# Designing a nanobody against a Mucorales L-dopachrome isomerase

How does a binder cover greasy side chains while also satisfying the polar groups beside them? That is the problem at this site on L-dopachrome isomerase from Mucorales fungi, where aromatic rings, a proline and aliphatic residues share a surface with lysine, histidine and glutamine.

Target sequence: MPILEVTSQKSPKDLKTFAKRLSTVFAEQIGKPEAYCLVTFTKVDELLFAGSNEDGYLIRVGSIGHIEEERNINLTKAITAEIKAELGIENNRGYVLFTDYPAANIGFQGTVFSTILK

Starting nanobody: EVQLVESGGGLVQPGGSLTLSCAASGFTGRLLYMAWYRQAPGKKRELVAGIFDNGSANYMDSVKGRFTISRDNAKNSVYLQMNSLRAEDTAVYYCATVVARDGDFTEVWGQGTLVTVSS

Folding the sequences together gives this model.
Amino acid sequence: MPILEVTSQKSPKDLKTFAKRLSTVFAEQIGKPEAYCLVTFTKVDELLFAGSNEDGYLIRVGSIGHIEEERNINLTKAITAEIKAELGIENNRGYVLFTDYPAANIGFQGTVFSTILK
Amino acid sequence: EVQLVESGGGLVQPGGSLTLSCAASGFTGRLLYMAWYRQAPGKKRELVAGIFDNGSANYMDSVKGRFTISRDNAKNSVYLQMNSLRAEDTAVYYCATVVARDGDFTEVWGQGTLVTVSS
């Protein structure tokens, strides 16, 4: 149920390889099985940060649990390091958002995780 | 304590077949996801195939059409049928599962079974 969404105006050279790398790093840092991780990358036509259209990012992290300050700091460091390595974007050109979902608020297999986890 | 026992590894010629088996025991809760991973020397461990408790399966690209994962929920066992084996399939194969209990997840790993594909 961990979700990582990365948005930027800059595309990686090899999206498939980059997404696989993000998935591995994300699963390790969120502390949940990679089998349940969902990772997406979205290219946008325009992104402004601090009034500037220089390359930036928006990153969303969602999970049922495992969302707290210490882990969020480590996730921020690890994911933005991957963004810098692949896209050349510094870690002051966007935000990382964290959402802790109730198990009833994520659907899977035609039901919700509050039912699956009983 | 949850334990996974793998079997079925061995030496096989290219083009041959093997069936790996994994039985889970010692758990309280539900086995949500059972999977086979592999690790070749000098490489990272990678997902080969996984199967959810409703029978829905996923495969890595290089094994699609050659490998089939299945599970027996009554026996808490997962199987990997490996056909048309290639030298690149040589690795230690690990069984893994995700156990749901009391609103939490635990990942459990087996000790691994060696598969060698060599002429």

All structures and binding changes described here are computed predictions, not experimental observations. Residues are numbered sequentially along each chain, without an antibody numbering scheme.

In the starting nanobody's first binding loop, CDR1, R30 hydrogen-bonds to the backbone of target I116, L32 leans on that same residue, and Y33 covers target A35 and Y36. In CDR2, F52 meets target Y36 and F108, while N54 hydrogen-bonds to target Q109. In CDR3, V98 touches target P33 and Y36, E107 rests on target P33, and F105 sits against target M1, F113 and L117.

Every mutation is in the nanobody, and each mutant is compared with the parent sequence, meaning the best design so far.

Mutant 1. What do D53Q, A100R and G103Y do to the starting design? Prediction: the combination is damaging, and the parent sequence stays. The original residues only graze the target, D53 at Q109 and the other two at L117. All three replacements are larger, so crowding is plausible, but the mutant has no reliable modelled placement to confirm it.

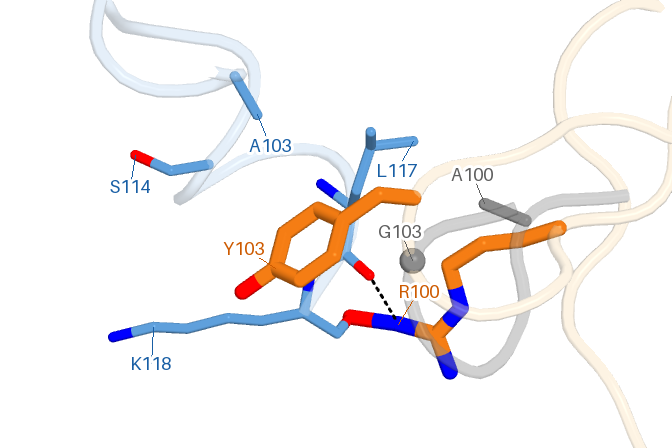
A100R and G103Y near target S114, L117 and K118, with old side chains in gray, new ones in orange and target residues in blue. These views use one predicted model apiece and draw its polar contacts as dashes; only those that persist from model to model count as bonds in the text.

Mutant 2. How does the nanobody respond to three leucines, F52L, V98L and E107L? Prediction: affinity decreases sharply. In the parent sequence these positions together cover target P33, Y36 and F108, while the mutant finds no convincing fit. Leucine is hydrophobic too, which suggests that shape matters, perhaps the flat ring of F52 or the compactness of V98.

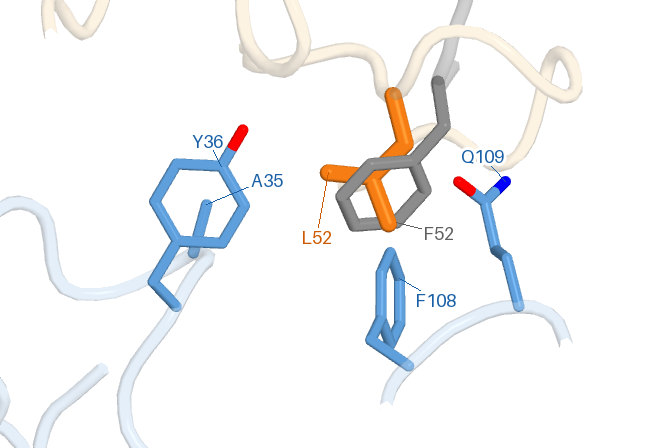
F52L beside target A35, Y36, F108 and Q109.

Mutant 3. What follows from Y33R, N54D and F105L? Prediction: the set is beneficial and becomes the parent sequence. R33 still lies against target A35 and Y36. D54 keeps the hydrogen bond to target Q109, and binder D53 now bonds there too. L105 retains target M1 and L117 but trades F113 for P33 and Y36. Carboxylates suit a glutamine's amide, and leucine may nestle better, but the mutations cannot be credited separately.

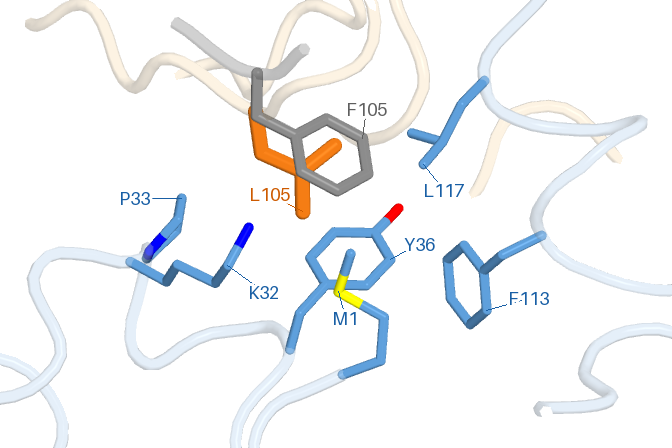
F105L among target M1, P33, Y36, F113 and L117.

Mutant 4. What happens with L32G, R33N and D104N? Prediction: the result is strongly deleterious. The mutant's position on the target is uncertain, so the old contacts are the only guide. Glycine removes the side chain touching target I116, and asparagine shortens the one over A35 and Y36. Binder D104 hydrogen-bonds to target H66 and forms a salt bridge with K32, a charge pairing that neutral asparagine cannot supply.

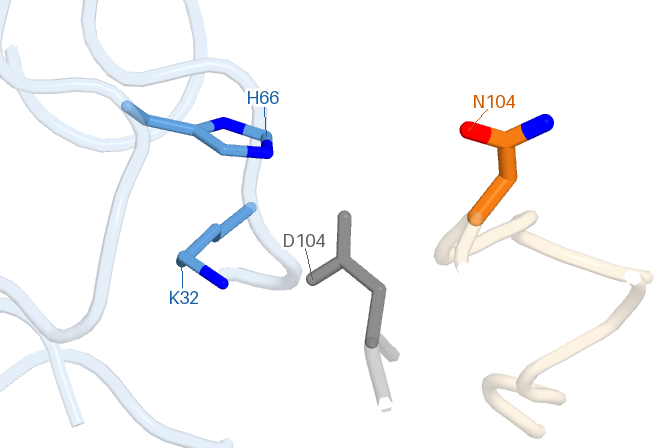
D104N near target K32 and H66, overlaid on the parent's pose.

Mutant 5. Where do D54N, V99I and L105F lead? Prediction: affinity decreases greatly, and no dependable complex emerges. Two mutations restore starting residues, one facing target Q109 and the other M1 and L117, while V99 has no stable contact to lose. This hints that D54, L105 or both contribute to the gain in mutant 3, although V99I clouds the comparison.

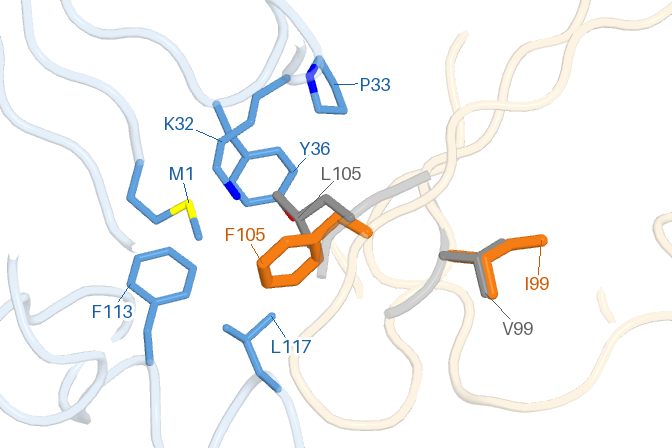
L105F and V99I superimposed on the parent's pose, with target M1, P33, Y36 and L117.

Mutant 6. What does L105V do alone? Prediction: it is severely damaging. L105 reaches target M1, P33, Y36 and L117, whereas the valine mutant cannot be placed with confidence. Valine is one carbon smaller and probably too short to span this hydrophobic patch. Here the loss belongs to a single mutation.

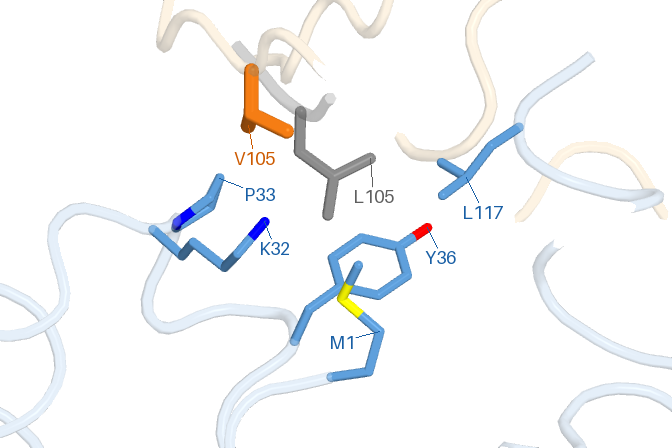
L105V laid over the parent's pose, facing target M1, P33, Y36 and L117.

Mutant 7. How do R30Q, R33V and V98Y fare? Prediction: together they are highly deleterious. R30 hydrogen-bonds to the backbone of target I116 and K118, which glutamine may not reach. Valine offers target A35 and Y36 less surface, and tyrosine may overfill the space V98 occupies against P33 and Y36. Without a trustworthy structure, these remain possibilities.

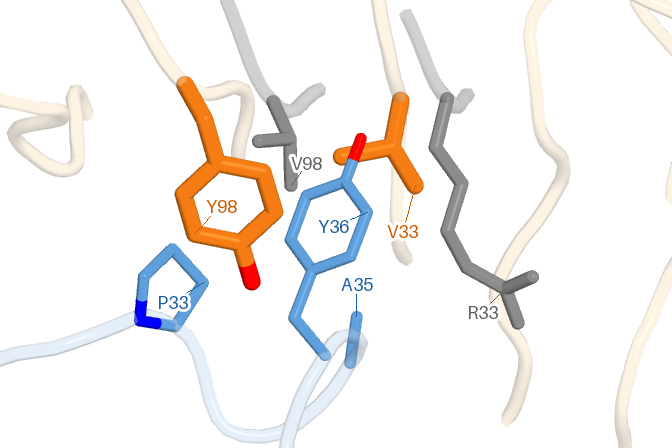
V98Y and R33V next to target P33, A35 and Y36.

Mutant 8. What is the effect of L32D, R33D and L105Y? Prediction: affinity decreases steeply, leaving the bound geometry unresolved. Adjacent carboxylates replace side chains that lie on target I116, A35 and Y36, and burying charge against such surfaces is usually costly. The share owed to tyrosine at binder position 105 cannot be separated out.

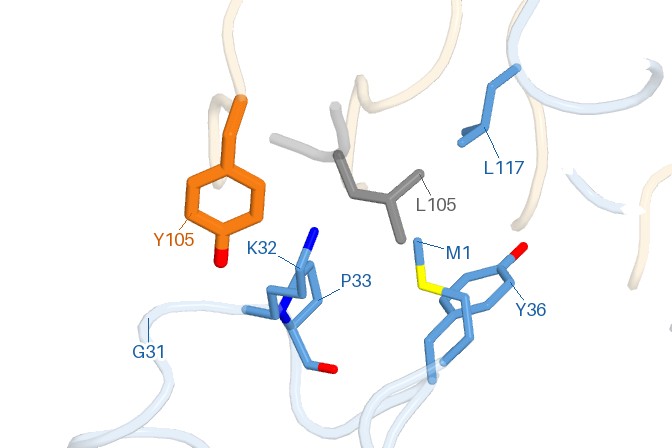
L105Y mapped onto the parent's pose near target M1, P33, Y36 and L117.

Mutant 9. What comes of R30L, F52K and A100K? Prediction: the trio is very damaging, with no clear binding mode. Leucine's side chain cannot replace the hydrogen bonds from R30 to the target backbone. The lysines bring charge to where F52 meets target Y36 and F108 and where A100 meets L117, probably a poor exchange for nonpolar contact.

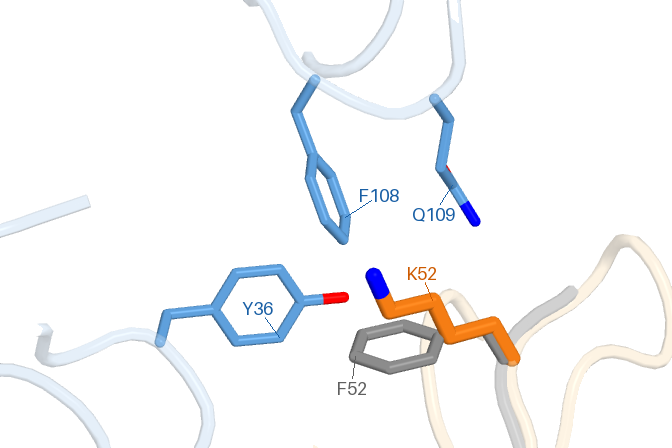
F52K overlaid on the parent's pose beside target Y36, F108 and Q109.

Mutant 10. What do R33Y, A57T and L105Y add up to? Prediction: they are neutral overall, so the parent sequence stays. Y33 covers target A35 and Y36 as arginine does, and position 57 still makes no lasting contact. Y105 lies against target P33, Y36 and L117 and hydrogen-bonds to the backbone of M1. Binder G103 gains a backbone hydrogen bond with target L117, while D104 loses its bond to H66. Gains and losses may cancel.

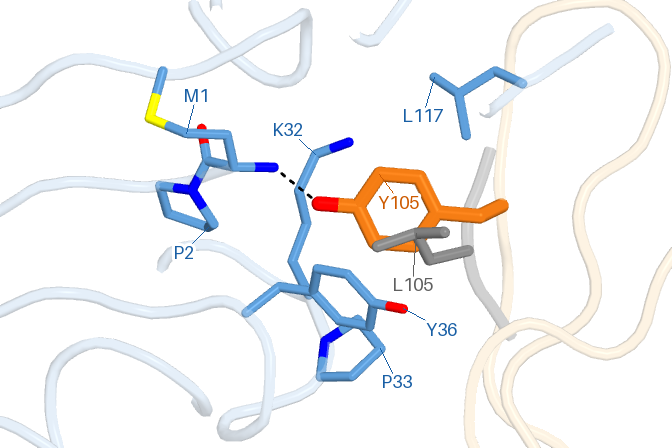
L105Y surrounded by target M1, P2, P33, Y36 and L117.

Mutant 11. What does R33Y do by itself? Prediction: it is advantageous, and this mutant becomes the parent sequence. Both residues touch target A35 and Y36, so the contacts alone do not explain the gain, though a rigid ring may cover them better than a flexible, charged chain. By inference, mutant 3 improves despite its arginine, and A57T and L105Y together offset this benefit in mutant 10.

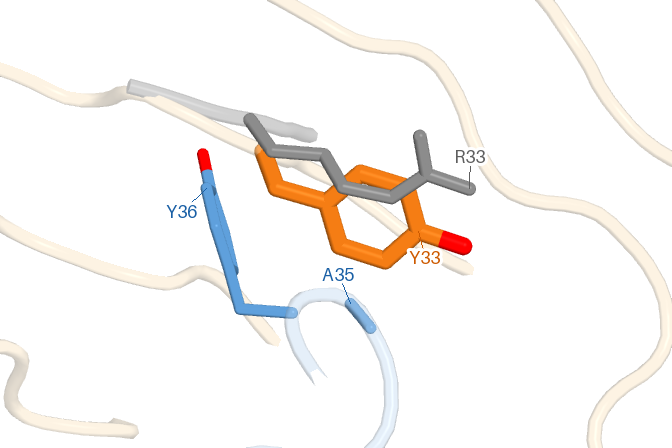
R33Y against target A35 and Y36.

Mutant 12. How do L32T, D54G and D104G affect binding? Prediction: affinity decreases markedly, and the mutant settles into no credible arrangement. Threonine offers less hydrophobic surface where L32 now meets target Y36 and I116, and glycine at 104 deletes the partner of target K32 and H66. D54 only brushes target Q109 in this parent, so its loss may matter less.

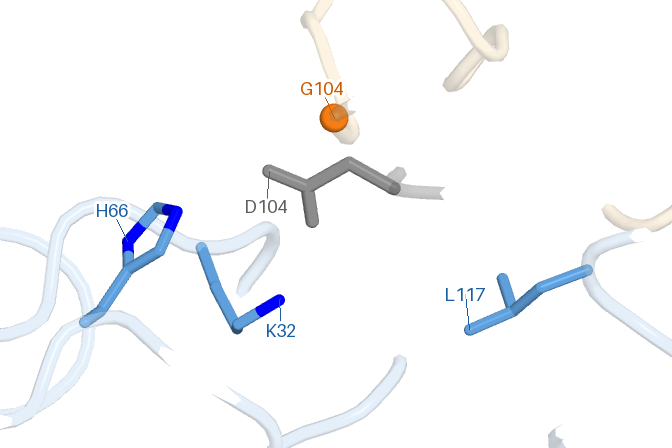
D104G superimposed on the parent's pose, with target K32, H66 and L117.

Mutant 13. What about Y33G, V98D and L105V? Prediction: the combination is deleterious. G33 loses target A35 and scarcely reaches Y36. D98 still touches target P33 and Y36, but sets a charge against their rings. V105 contacts target M1 in place of P33, Y36 and L117. Thinner nonpolar coverage around target Y36 is a likely common cause.

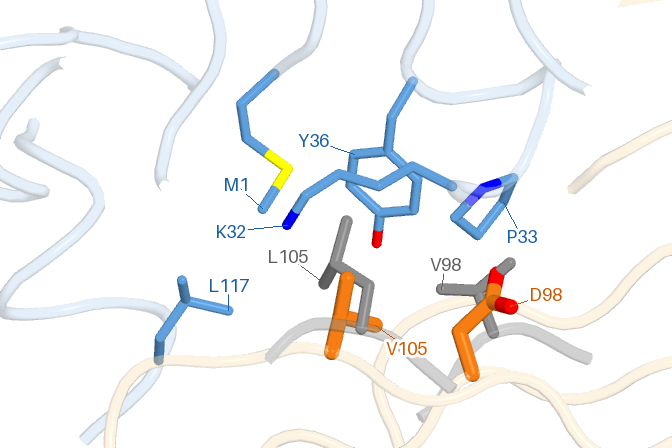
L105V and V98D near target M1, P33, Y36 and L117.

Mutant 14. How do V99I, L105I and E107D play out? Prediction: affinity increases, and all three mutations enter the parent sequence. I105 keeps target P33 and Y36 and exchanges L117 for M1, while binder A100 also loses contact with L117. D107 rests on target P33 as glutamate does, and I99 has no consistent target partner. Isoleucine may fit better by keeping leucine's size with different branching, but the contacts do not single out a cause.

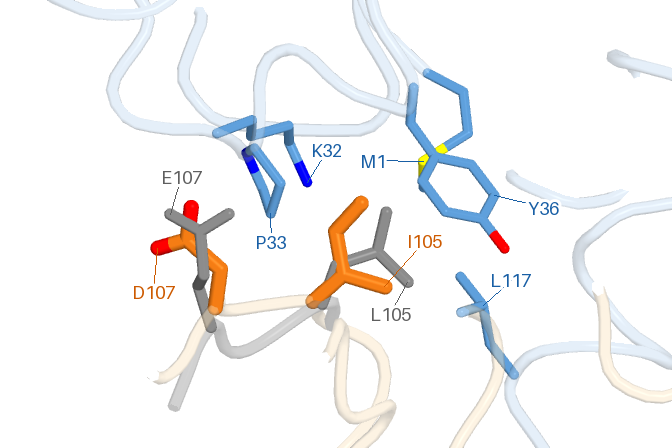
L105I and E107D beside target M1, K32, P33, Y36 and L117.

Mutant 15. What results from R30T, I105W and D107M? Prediction: the set is strongly damaging, and its docking is uncertain. Threonine is probably too short to reproduce arginine's bonds to the backbone of target I116 and K118. Tryptophan may be too bulky for the patch formed by target M1, P33 and Y36, while methionine also alters the contact with P33.

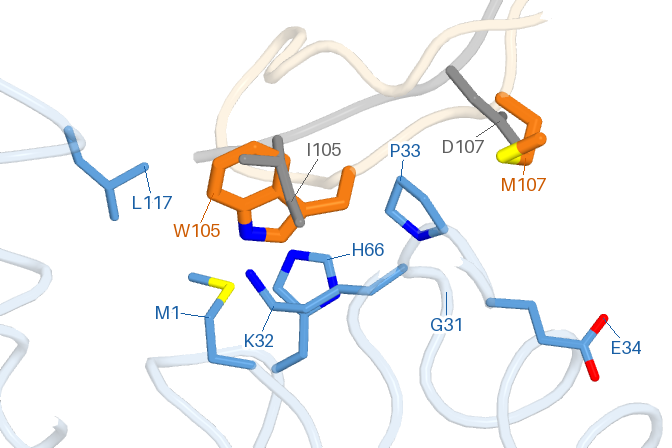
I105W and D107M laid over the parent's pose near target M1, K32, P33 and H66.

Mutant 16. What changes with F52W, D54Y and D104N? Prediction: affinity decreases by a wide margin. W52 still meets target Y36 and F108, but Y54 lies against Q109 without a hydrogen bond. N104 gives up target K32 and H66 and merely skims L117. Binder Y33 also loses target Y36, although A100 regains L117. The larger rings apparently cannot make up for the missing polar interactions, and may themselves disturb the packing.

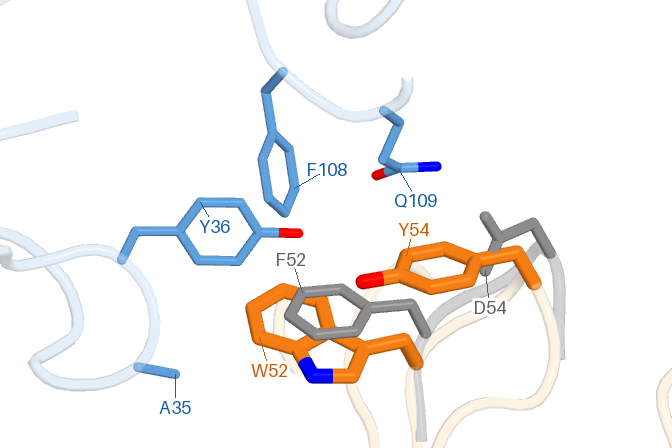
F52W and D54Y facing target A35, Y36, F108 and Q109.

Mutant 17. How does the design take L32Y, Y33N and G103R? Prediction: these are severely deleterious, with no well-defined complex. Tyrosine adds bulk against target Y36 and I116, asparagine removes the ring over A35 and Y36, and arginine puts a long, charged chain near L117. Any of these could spoil the fit.

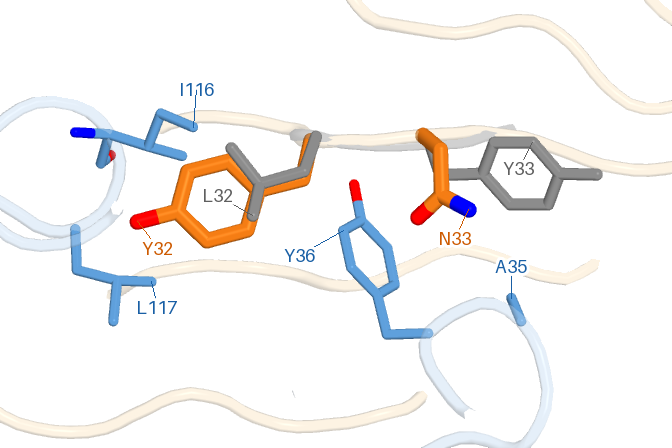
L32Y and Y33N mapped onto the parent's pose, with target A35, Y36, I116 and L117.

The best design overall is mutant 14, which differs from the start by N54D, V99I, F105I and E107D. It is predicted to bind far better than the starting nanobody, with moderate confidence in the modelled interface.

Final sequence: EVQLVESGGGLVQPGGSLTLSCAASGFTGRLLYMAWYRQAPGKKRELVAGIFDDGSANYMDSVKGRFTISRDNAKNSVYLQMNSLRAEDTAVYYCATVIARDGDITDVWGQGTLVTVSS

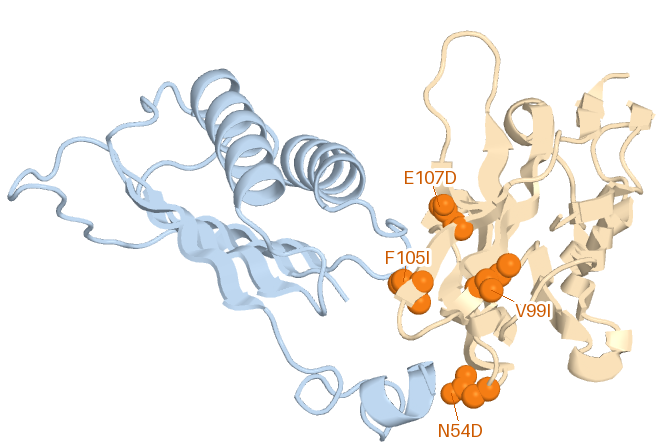
The final complex, with the target in pale blue, the nanobody in pale orange and side chains that differ from the start as orange spheres.

So what does this target want? The predictions favor close, largely nonpolar packing around target P33 and Y36, supplied by binder L32, Y33, F52, V98 and I105. Single mutations give the firmest lessons: tyrosine is preferred to arginine at position 33, and leucine is strongly preferred to valine at 105. A medium-sized aliphatic residue, leucine or isoleucine, occupies 105 in every improved design, though tyrosine is tolerated in one combination.

Around that core, the predictions favor matched polar partners: binder R30 for the backbone of target I116 and K118, D53 and D54 for target Q109, and D104 for target K32 and H66. Binder D107 adds contact with target P33. Framework K44 stays close to the like-charged target R21, a possible repulsion that no mutant tests.

The predictions disfavor shrinking the core side chains, adding charge at binder positions 32, 33, 52 or 98, placing bulky residues at 100 or 103, and removing R30 or D104. Most of these warnings come from combined mutations, so they are more certain as a pattern than for any one position.